Mutations in a nanobody against a galactitol-specific PTS IIB component

The target was the galactitol-specific IIB component of the PTS system from Eubacteriaceae, possibly a single domain of it.

Target sequence: MKIMMVGGINDKKAEKLIGAIKKNIGSDTEVVNVNIFTQKPLEEEEKINPDVIVMLNKQSFSFKAPVVDGLGLIYPQMGEKKVYEELKKHL

Starting nanobody, numbered sequentially along the chain: QVQLQESGGGLVQAGGSLRLSCAASGSISRIYAMTWYRQAPGKQREWVATMFSDGSTAYASSVEGRFTLSRDNAKNTVYLQMNSLKPEDTAVYYCNLLTEDDDYWGQGTQVTVSS

Predicted starting complex, target first:
């Protein structure tokens, strides 16, 4: 499964989140970080062709792939476990 | 060097209002989010509300409808308007700045709500 993770963090900062996703979903999961400050998410979707998108904010984009609300990965009180449950539906 | 300065805390009676400010200064990379947390005596730090770079907001269920975020982009400042305050809102309120590179924390401002 290929995940495109969309937020406002650089790749180095994203490493911890990517590691946690792989631990919970599976080590074969590919996660690509898209930083909204330096990249255009719709253009990156076309290049990456992800199976699912994880949003790390409340911004809306007209993505073609399914979108999962990933705020629980940053703010666990919003439901971290729920994020992984939603991602597993796309395996 | 990034500095966060919270202000606006104080003592207020239940049902009252306060307005907190969090001002960010220094050499800041792009701001992804400005967040309020709170910590009551003997409790873990609790997420309260976040404003993202696009102006969108998220609130903890315990404060939704009572607390409102706003911002002044020219000053890198986020405000938390706290209405209908309850004794359980008593805590030290901390500002957190999430940037593309790093996270920063303020020193906190005390809010005390008396019954």
């Amino acid at each position: 499964m290929k995940i495109m993770m969309v937020g406002g963090i650089n790749d180095k900062k994203a490493e911890k989140l990517i590691g946690a996703i792989k631990k919970n979903i599976g080590s074969d999961t590919e996660v690509v970080n898209v930083n909204i400050f330096t990249q255009k998410p719709l253009e990156e979707e076309e290049k990456i062709n992800p199976d699912v998108i994880v949003m790390l904010n409340k911004q809306s984009f007209s993505f073609k792939a399914p979108v999962v609300d990933g705020l629980g990965l940053i703010y666990p009180q919003m439901g971290e476990k729920k994020v992984y449950e939603e991602l597993k539906k796309h395996l | 060097q990034v500095q966060l300065q919270e202000s606006g805390g104080g003592l207020v009676q239940a049902g009252g209002s306060l307005r907190l400010s969090c001002a960010a200064s220094g050499s800041i990379s792009r701001i992804y989010a400005m967040t309020w947390y709170r910590q009551a005596p003997g409790k873990q730090r609790e997420w309260v509300a976040t404003m993202f770079s696009d102006g969108s907001t998220a609130y903890a269920s315990s404060v939704e409808g009572r607390f409102t975020l706003s911002r002044d982009n020219a000053k890198n400042t986020v405000y938390l308007q706290m209405n209908s305050l309850k004794p359980e809102d008593t805590a030290v309120y901390y500002c957190n700045l999430l940037t593309e590179d790093d996270d920063y924390w303020g020193q906190g401002t005390q809010v005390t709500v008396s019954s």

Every structure and every effect reported here was computed by a structural model, not measured, and should be read as a likely but unverified prediction.

The first mutant carried the mutation Y32→R in CDR1 of the starting nanobody. It ranked far lower than the start, which remained the current lead. Y32 had packed against G7, G8, F37, L56 and N57 of the target, and its side chain had hydrogen-bonded to the backbone of L56 and N57. With arginine in its place, the model could no longer settle on a reliable placement for the complex. A long, charged side chain may be hard to accommodate among these mostly uncharged neighbours.

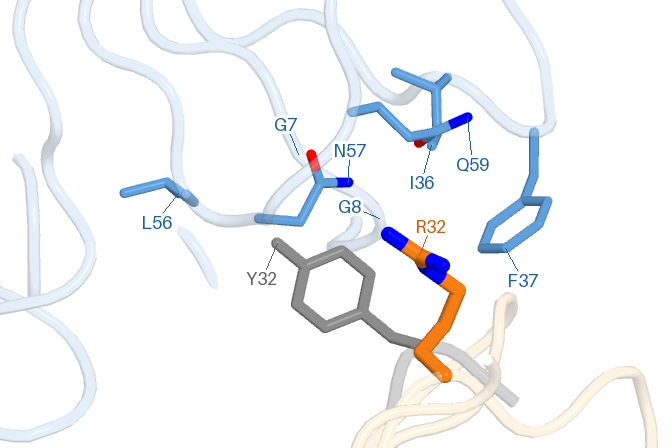
Close-up of Y32→R, with the old side chain in gray, the new one in orange and target residues, including G7, G8, F37, L56 and N57, in blue. Only one of the repeated predictions is pictured each time, with dashes for its possible hydrogen bonds; the description keeps to bonds found in a majority of the models.

In the next mutant, the mutation was S53→G in CDR2. This too ranked far lower, and the starting design was kept. S53 had made only one modest contact, packing against F37 of the target, yet the glycine version had no dependable predicted placement. The loss of so small a contact hardly accounts for so large a drop. Glycine also makes a backbone more flexible, which may have left the loop less well held.

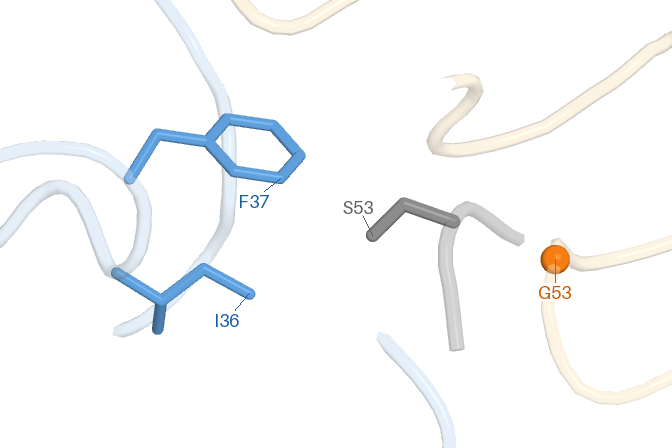
Close-up of S53→G beside target residues I36 and F37.

F52→I, also in CDR2, replaced an aromatic side chain with a smaller, branched aliphatic one. The mutant was predicted to weaken binding severely, so the lead did not change. F52 had packed against N57, L71 and Y75 of the target, whereas the isoleucine mutant gave no trustworthy arrangement at the interface. Isoleucine is greasy as well, so the likelier loss is that of the broad, flat ring.

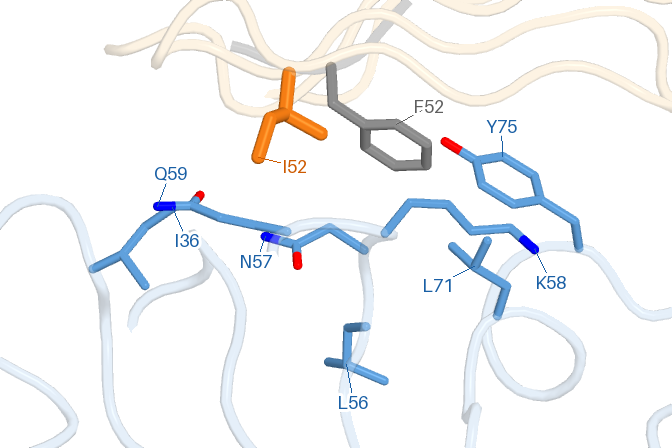
Close-up of F52→I with target residues including N57, L71 and Y75.

The mutation S53→Y returned to CDR2 position 53. The mutant ranked higher than the starting design and became the current lead. Where S53 had touched only F37, Y53 packed against both I36 and F37 of the target and formed a hydrogen bond with Q59. Tyrosine probably suits this spot because it offers an aromatic surface to the two hydrophobic residues and a polar group to the glutamine.

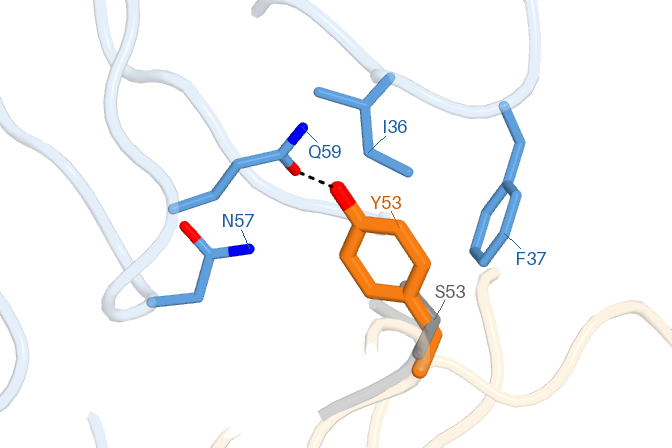
Close-up of S53→Y with target residues I36, F37, N57 and Q59.

Y32→N was then made in the lead carrying Y53. Its rank was about the same, and the lead was retained. In that lead, Y32 packed against G7, G8, F37 and N57 of the target and its side chain hydrogen-bonded to the backbone of L56 and N57. N32 kept only the packing against G8, while the binder's F52 gained a contact with the target's K58. So many contacts lost at so little cost suggests that the tyrosine contributed less than its contacts implied, and that a small polar residue is acceptable here.

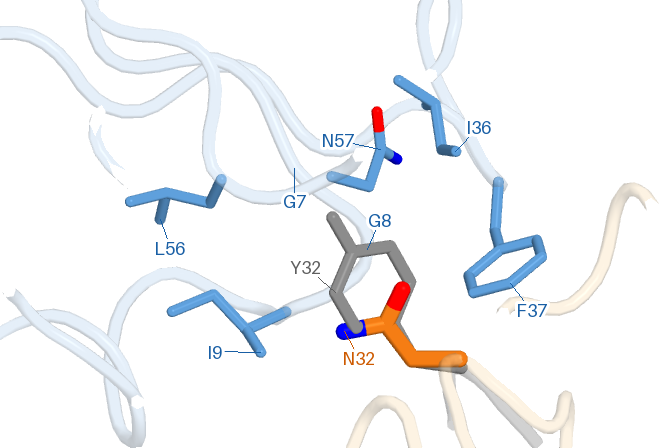
Close-up of Y32→N with target residues including G7, G8, F37, L56 and N57.

The following mutant had the mutation L98→K in CDR3. No clear change in predicted binding resulted, and the current lead stayed in place. L98 had only brushed against K13 and Y75 of the target; K98 packed against I74 and Y75, but the binder's Y32 lost its packing on F37. The new positive charge lies in the neighbourhood of the target's own K13, and some repulsion may have offset the added contact.

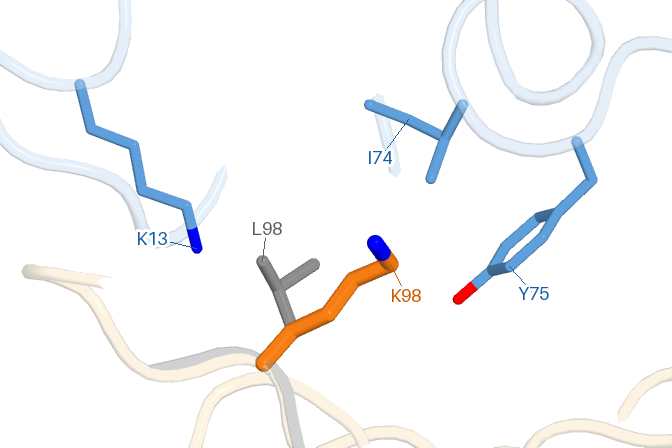
Close-up of L98→K with target residues K13, I74 and Y75.

With T50→M, a larger, more hydrophobic side chain entered CDR2. The mutant ranked lower, leaving the lead as it was. T50 had packed against the target's Y75, and M50 reached both Y75 and M78. Elsewhere in the binder, T35 gained packing on Y75, and the backbone of R45 gained a hydrogen bond to Q77. On contacts alone this mutant looks improved, so they do not explain its lower rank.

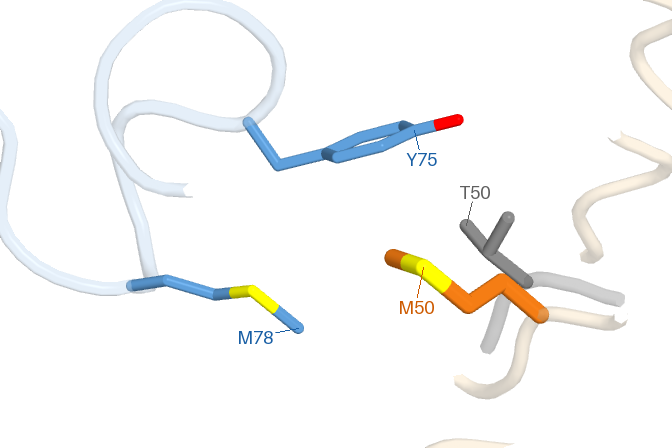
Close-up of T50→M with target residues Y75 and M78.

R30→V removed a charged side chain from CDR1. This mutant was predicted to weaken binding, and the current lead was kept. The side chain of R30 had hydrogen-bonded to the backbone of the target's F37 while also packing against that residue. V30 preserved the packing, but valine has no polar group with which to replace the hydrogen bond. Further bonds disappeared too: that from Y32 to the backbone of N57, and those from the backbones of T99 and D102 to K13.

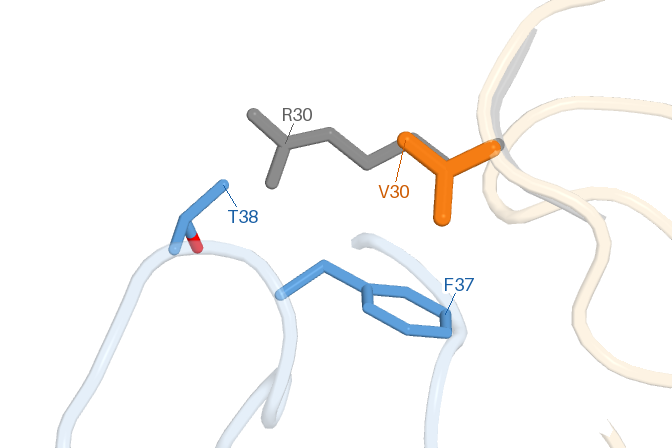
Close-up of R30→V with target residues F37 and T38.

At the same position, R30→G took away the side chain altogether. The mutant ranked lower than the lead, which did not change. Both the hydrogen bond to the backbone of F37 and most of the packing against that residue were lost, leaving only a marginal contact. Glycine simply has no side chain with which to make either interaction, which probably accounts for at least part of the decline.

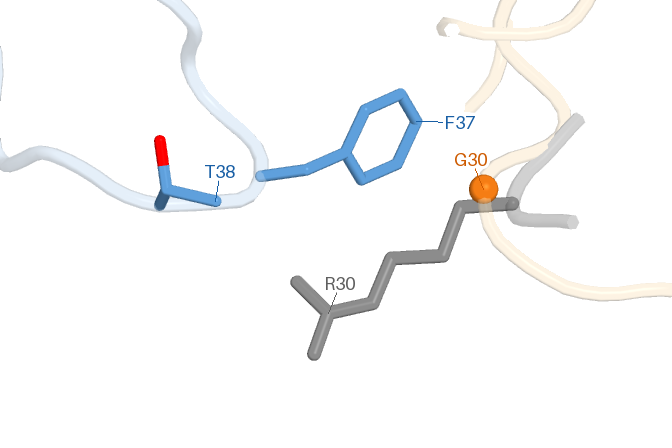
Close-up of R30→G with target residues F37 and T38.

F52→I was made once more, this time alongside Y53. The mutant ranked far lower than the current lead, which therefore stood. F52 still packed against N57, L71 and Y75 of the target, and with isoleucine the model once more failed to give a credible placement. The tyrosine next door evidently did not compensate for the missing aromatic ring, which again seems the most plausible reason for the loss.

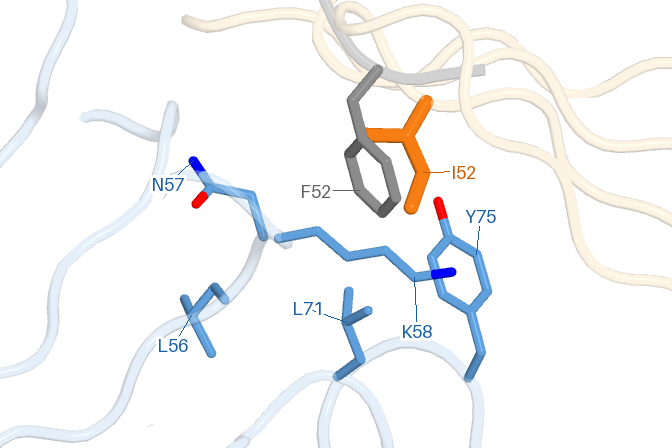
Close-up of F52→I in the design carrying Y53, with target residues including N57, L71 and Y75.

The mutation D101→E lengthened an acidic side chain in CDR3 while keeping its charge. The mutant ranked level with the lead, and the lead was not replaced. D101 had formed a hydrogen bond with the target's N10; E101 made only faint contact with N10 and K13. That bond may therefore have contributed little to the predicted binding.

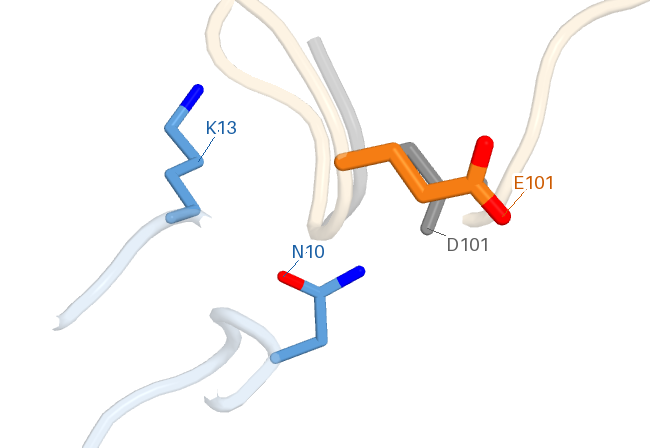
Close-up of D101→E with target residues N10 and K13.

Y53→M tested a flexible, nonpolar side chain in CDR2. It was predicted to weaken binding greatly, and the current lead, with its tyrosine, was retained. Y53 had packed against I36 and F37 of the target and hydrogen-bonded with Q59, but the methionine mutant had no placement the model could support. Methionine lacks both the ring and the hydroxyl group. That is only a partial explanation, since the smaller serine of the starting design had still allowed a modelled interface.

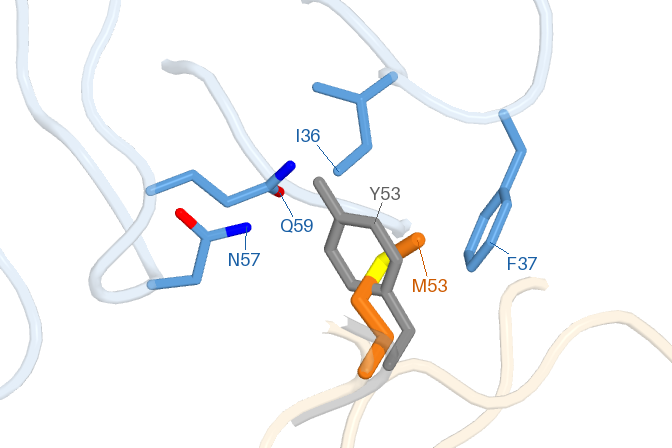
Close-up of Y53→M with target residues I36, F37, N57 and Q59.

Two mutations, F52→S in CDR2 and E100→T in CDR3, were combined in the next mutant. It ranked far lower, and the lead was unchanged. F52 had packed against N57, L71 and Y75 of the target. E100 had hydrogen-bonded backbone to backbone with N10, formed another hydrogen bond with N35 and packed against F37. The double mutant yielded no convincing complex. Serine removes the aromatic ring and threonine removes a negative charge, but the pair cannot show how much either change contributed.

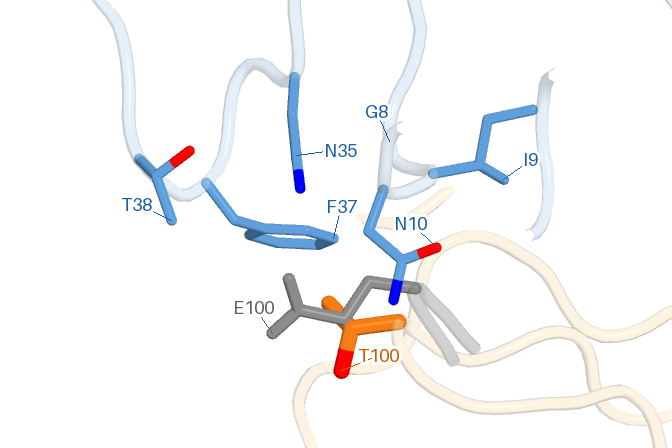
Close-up of E100→T, with the variant laid onto the earlier design's pose, and target residues including N10, N35 and F37.

Another double mutant paired Y32→T in CDR1 with L98→Y in CDR3. It ranked higher and became the current lead. T32 gave up the wider contacts of Y32 but formed a side-chain hydrogen bond to the backbone of the target's G8. Y98 packed against I9, K13 and I74, where L98 had barely met K13 and Y75. In addition, F52 gained packing on K58 and E100 on N35, while D101 lost its hydrogen bond with N10. The larger aromatic surface at position 98 may have helped, but the two mutations were not separated, so neither can be credited alone.

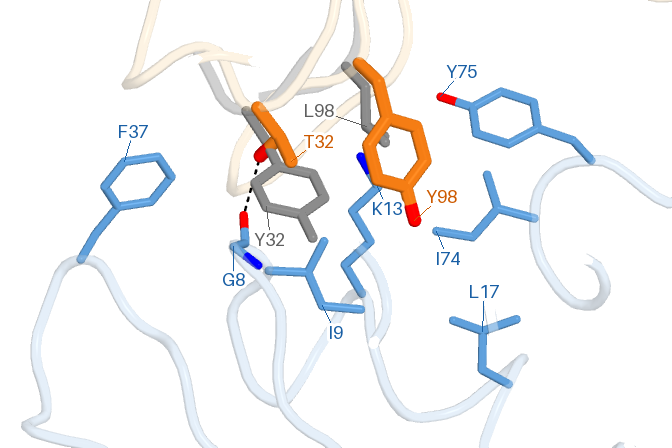
Close-up of Y32→T and L98→Y with target residues including G8, I9, K13 and I74.

T35→W placed a very large aromatic side chain in CDR1. The mutant ranked lower, and the lead remained in place. T35 had hydrogen-bonded with the target's Y75 and packed against it; W35 packed against I74, Y75 and M78 but lost the hydrogen bond. Meanwhile, the binder's W47 lost its packing on Q77 and F52 its packing on Y75. The bulk of tryptophan may have disturbed these neighbours, at a cost greater than the gain.

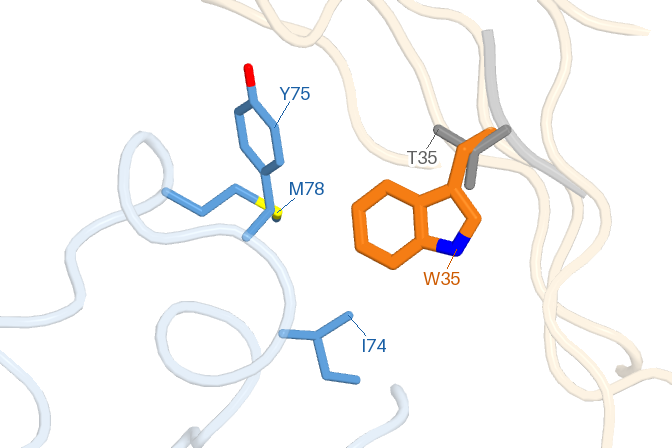
Close-up of T35→W with target residues I74, Y75 and M78.

The mutation D54→P changed CDR2 next to Y53. This mutant was predicted to strengthen binding and replaced the current lead. D54 had made only slight contact with the target's Q59, whereas P54 packed against it, and the backbone of Y53 gained a hydrogen bond to N57. Proline restricts the backbone, which may have helped to hold the loop in a favourable shape.

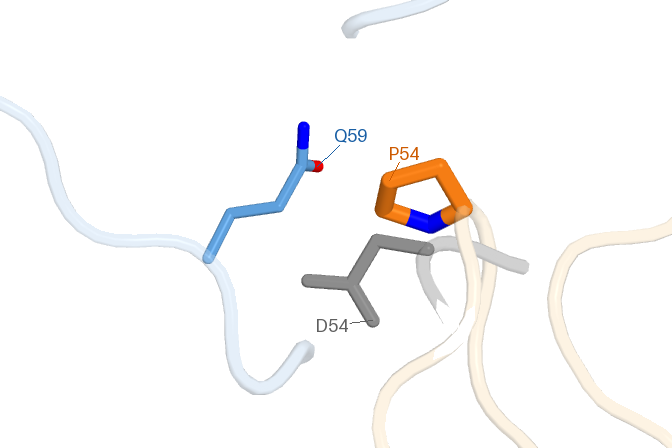
Close-up of D54→P with target residue Q59.

T99→Y introduced a bulky aromatic residue into CDR3. The mutant ranked far lower, and the current lead was kept. T99 had contributed a hydrogen bond from its backbone to the target's K13, and the tyrosine mutant gave no reliable predicted complex. Since the backbone made the recorded contact, the size of the new side chain is a more likely problem than the loss of threonine's own chemistry.

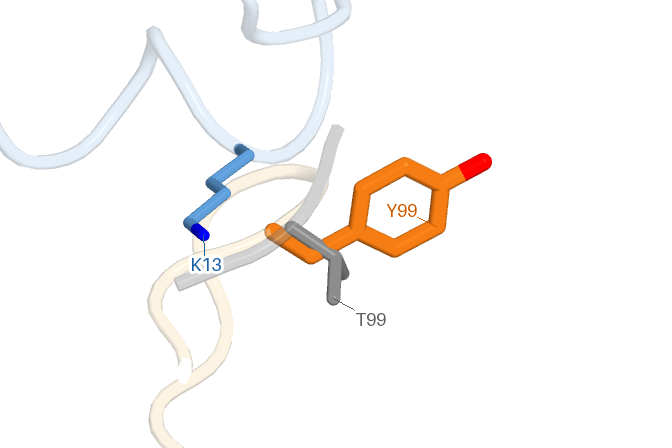
Close-up of T99→Y, with the variant laid onto the earlier design's pose, and target residue K13.

The best design overall was thus the D54→P mutant, which also carried S53→Y, Y32→T and L98→Y. It ranked far higher than the starting nanobody, although its predicted interface was only moderately confident.

Final nanobody sequence: QVQLQESGGGLVQAGGSLRLSCAASGSISRITAMTWYRQAPGKQREWVATMFYPGSTAYASSVEGRFTLSRDNAKNTVYLQMNSLKPEDTAVYYCNLYTEDDDYWGQGTQVTVSS

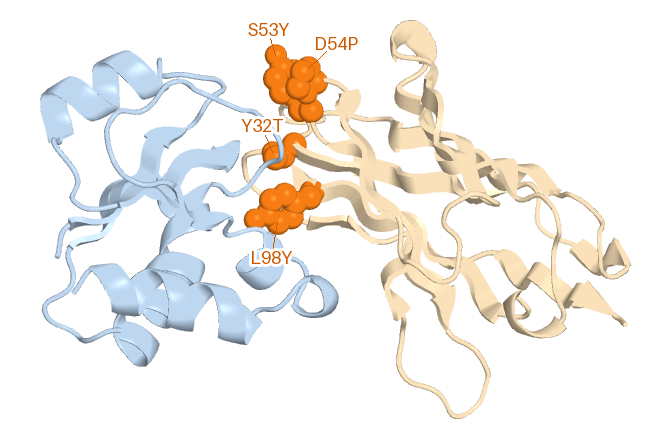
The whole final complex, with the target in pale blue, the binder in pale orange and the side chains that differ from the start as orange spheres.

Taken together, the predictions favor a binder that presents aromatic side chains from CDR2 to this target. Position 52 needs phenylalanine, which packs against N57, K58, L71 and Y75; isoleucine was strongly unfavourable twice, and serine was too when combined with E100→T. Position 53 favors tyrosine against I36 and F37, with serine weaker and glycine or methionine much worse. Beside it, proline at 54 was preferred to aspartate. In CDR1, arginine at 30 should be kept for its hydrogen bond to the backbone of F37, as neither valine nor glycine replaced it. Position 32 tolerates small polar residues but not arginine; its threonine was favorable only together with tyrosine at 98, so the value of each remains open. Lysine at 98 brought no clear change. Threonine is the better choice at 35 and 50, where tryptophan and methionine, respectively, ranked lower despite wider contacts. In CDR3, tyrosine at 99 should be avoided, while aspartate and glutamate were about equal at 101. E100, D102 and D103 appear to anchor the loop through N10, N35 and K13, with D103 forming a salt bridge to K13, but none of the three was tested alone. The broader lesson is that added contact is no guarantee of stronger predicted binding: the side chain must also suit its surroundings.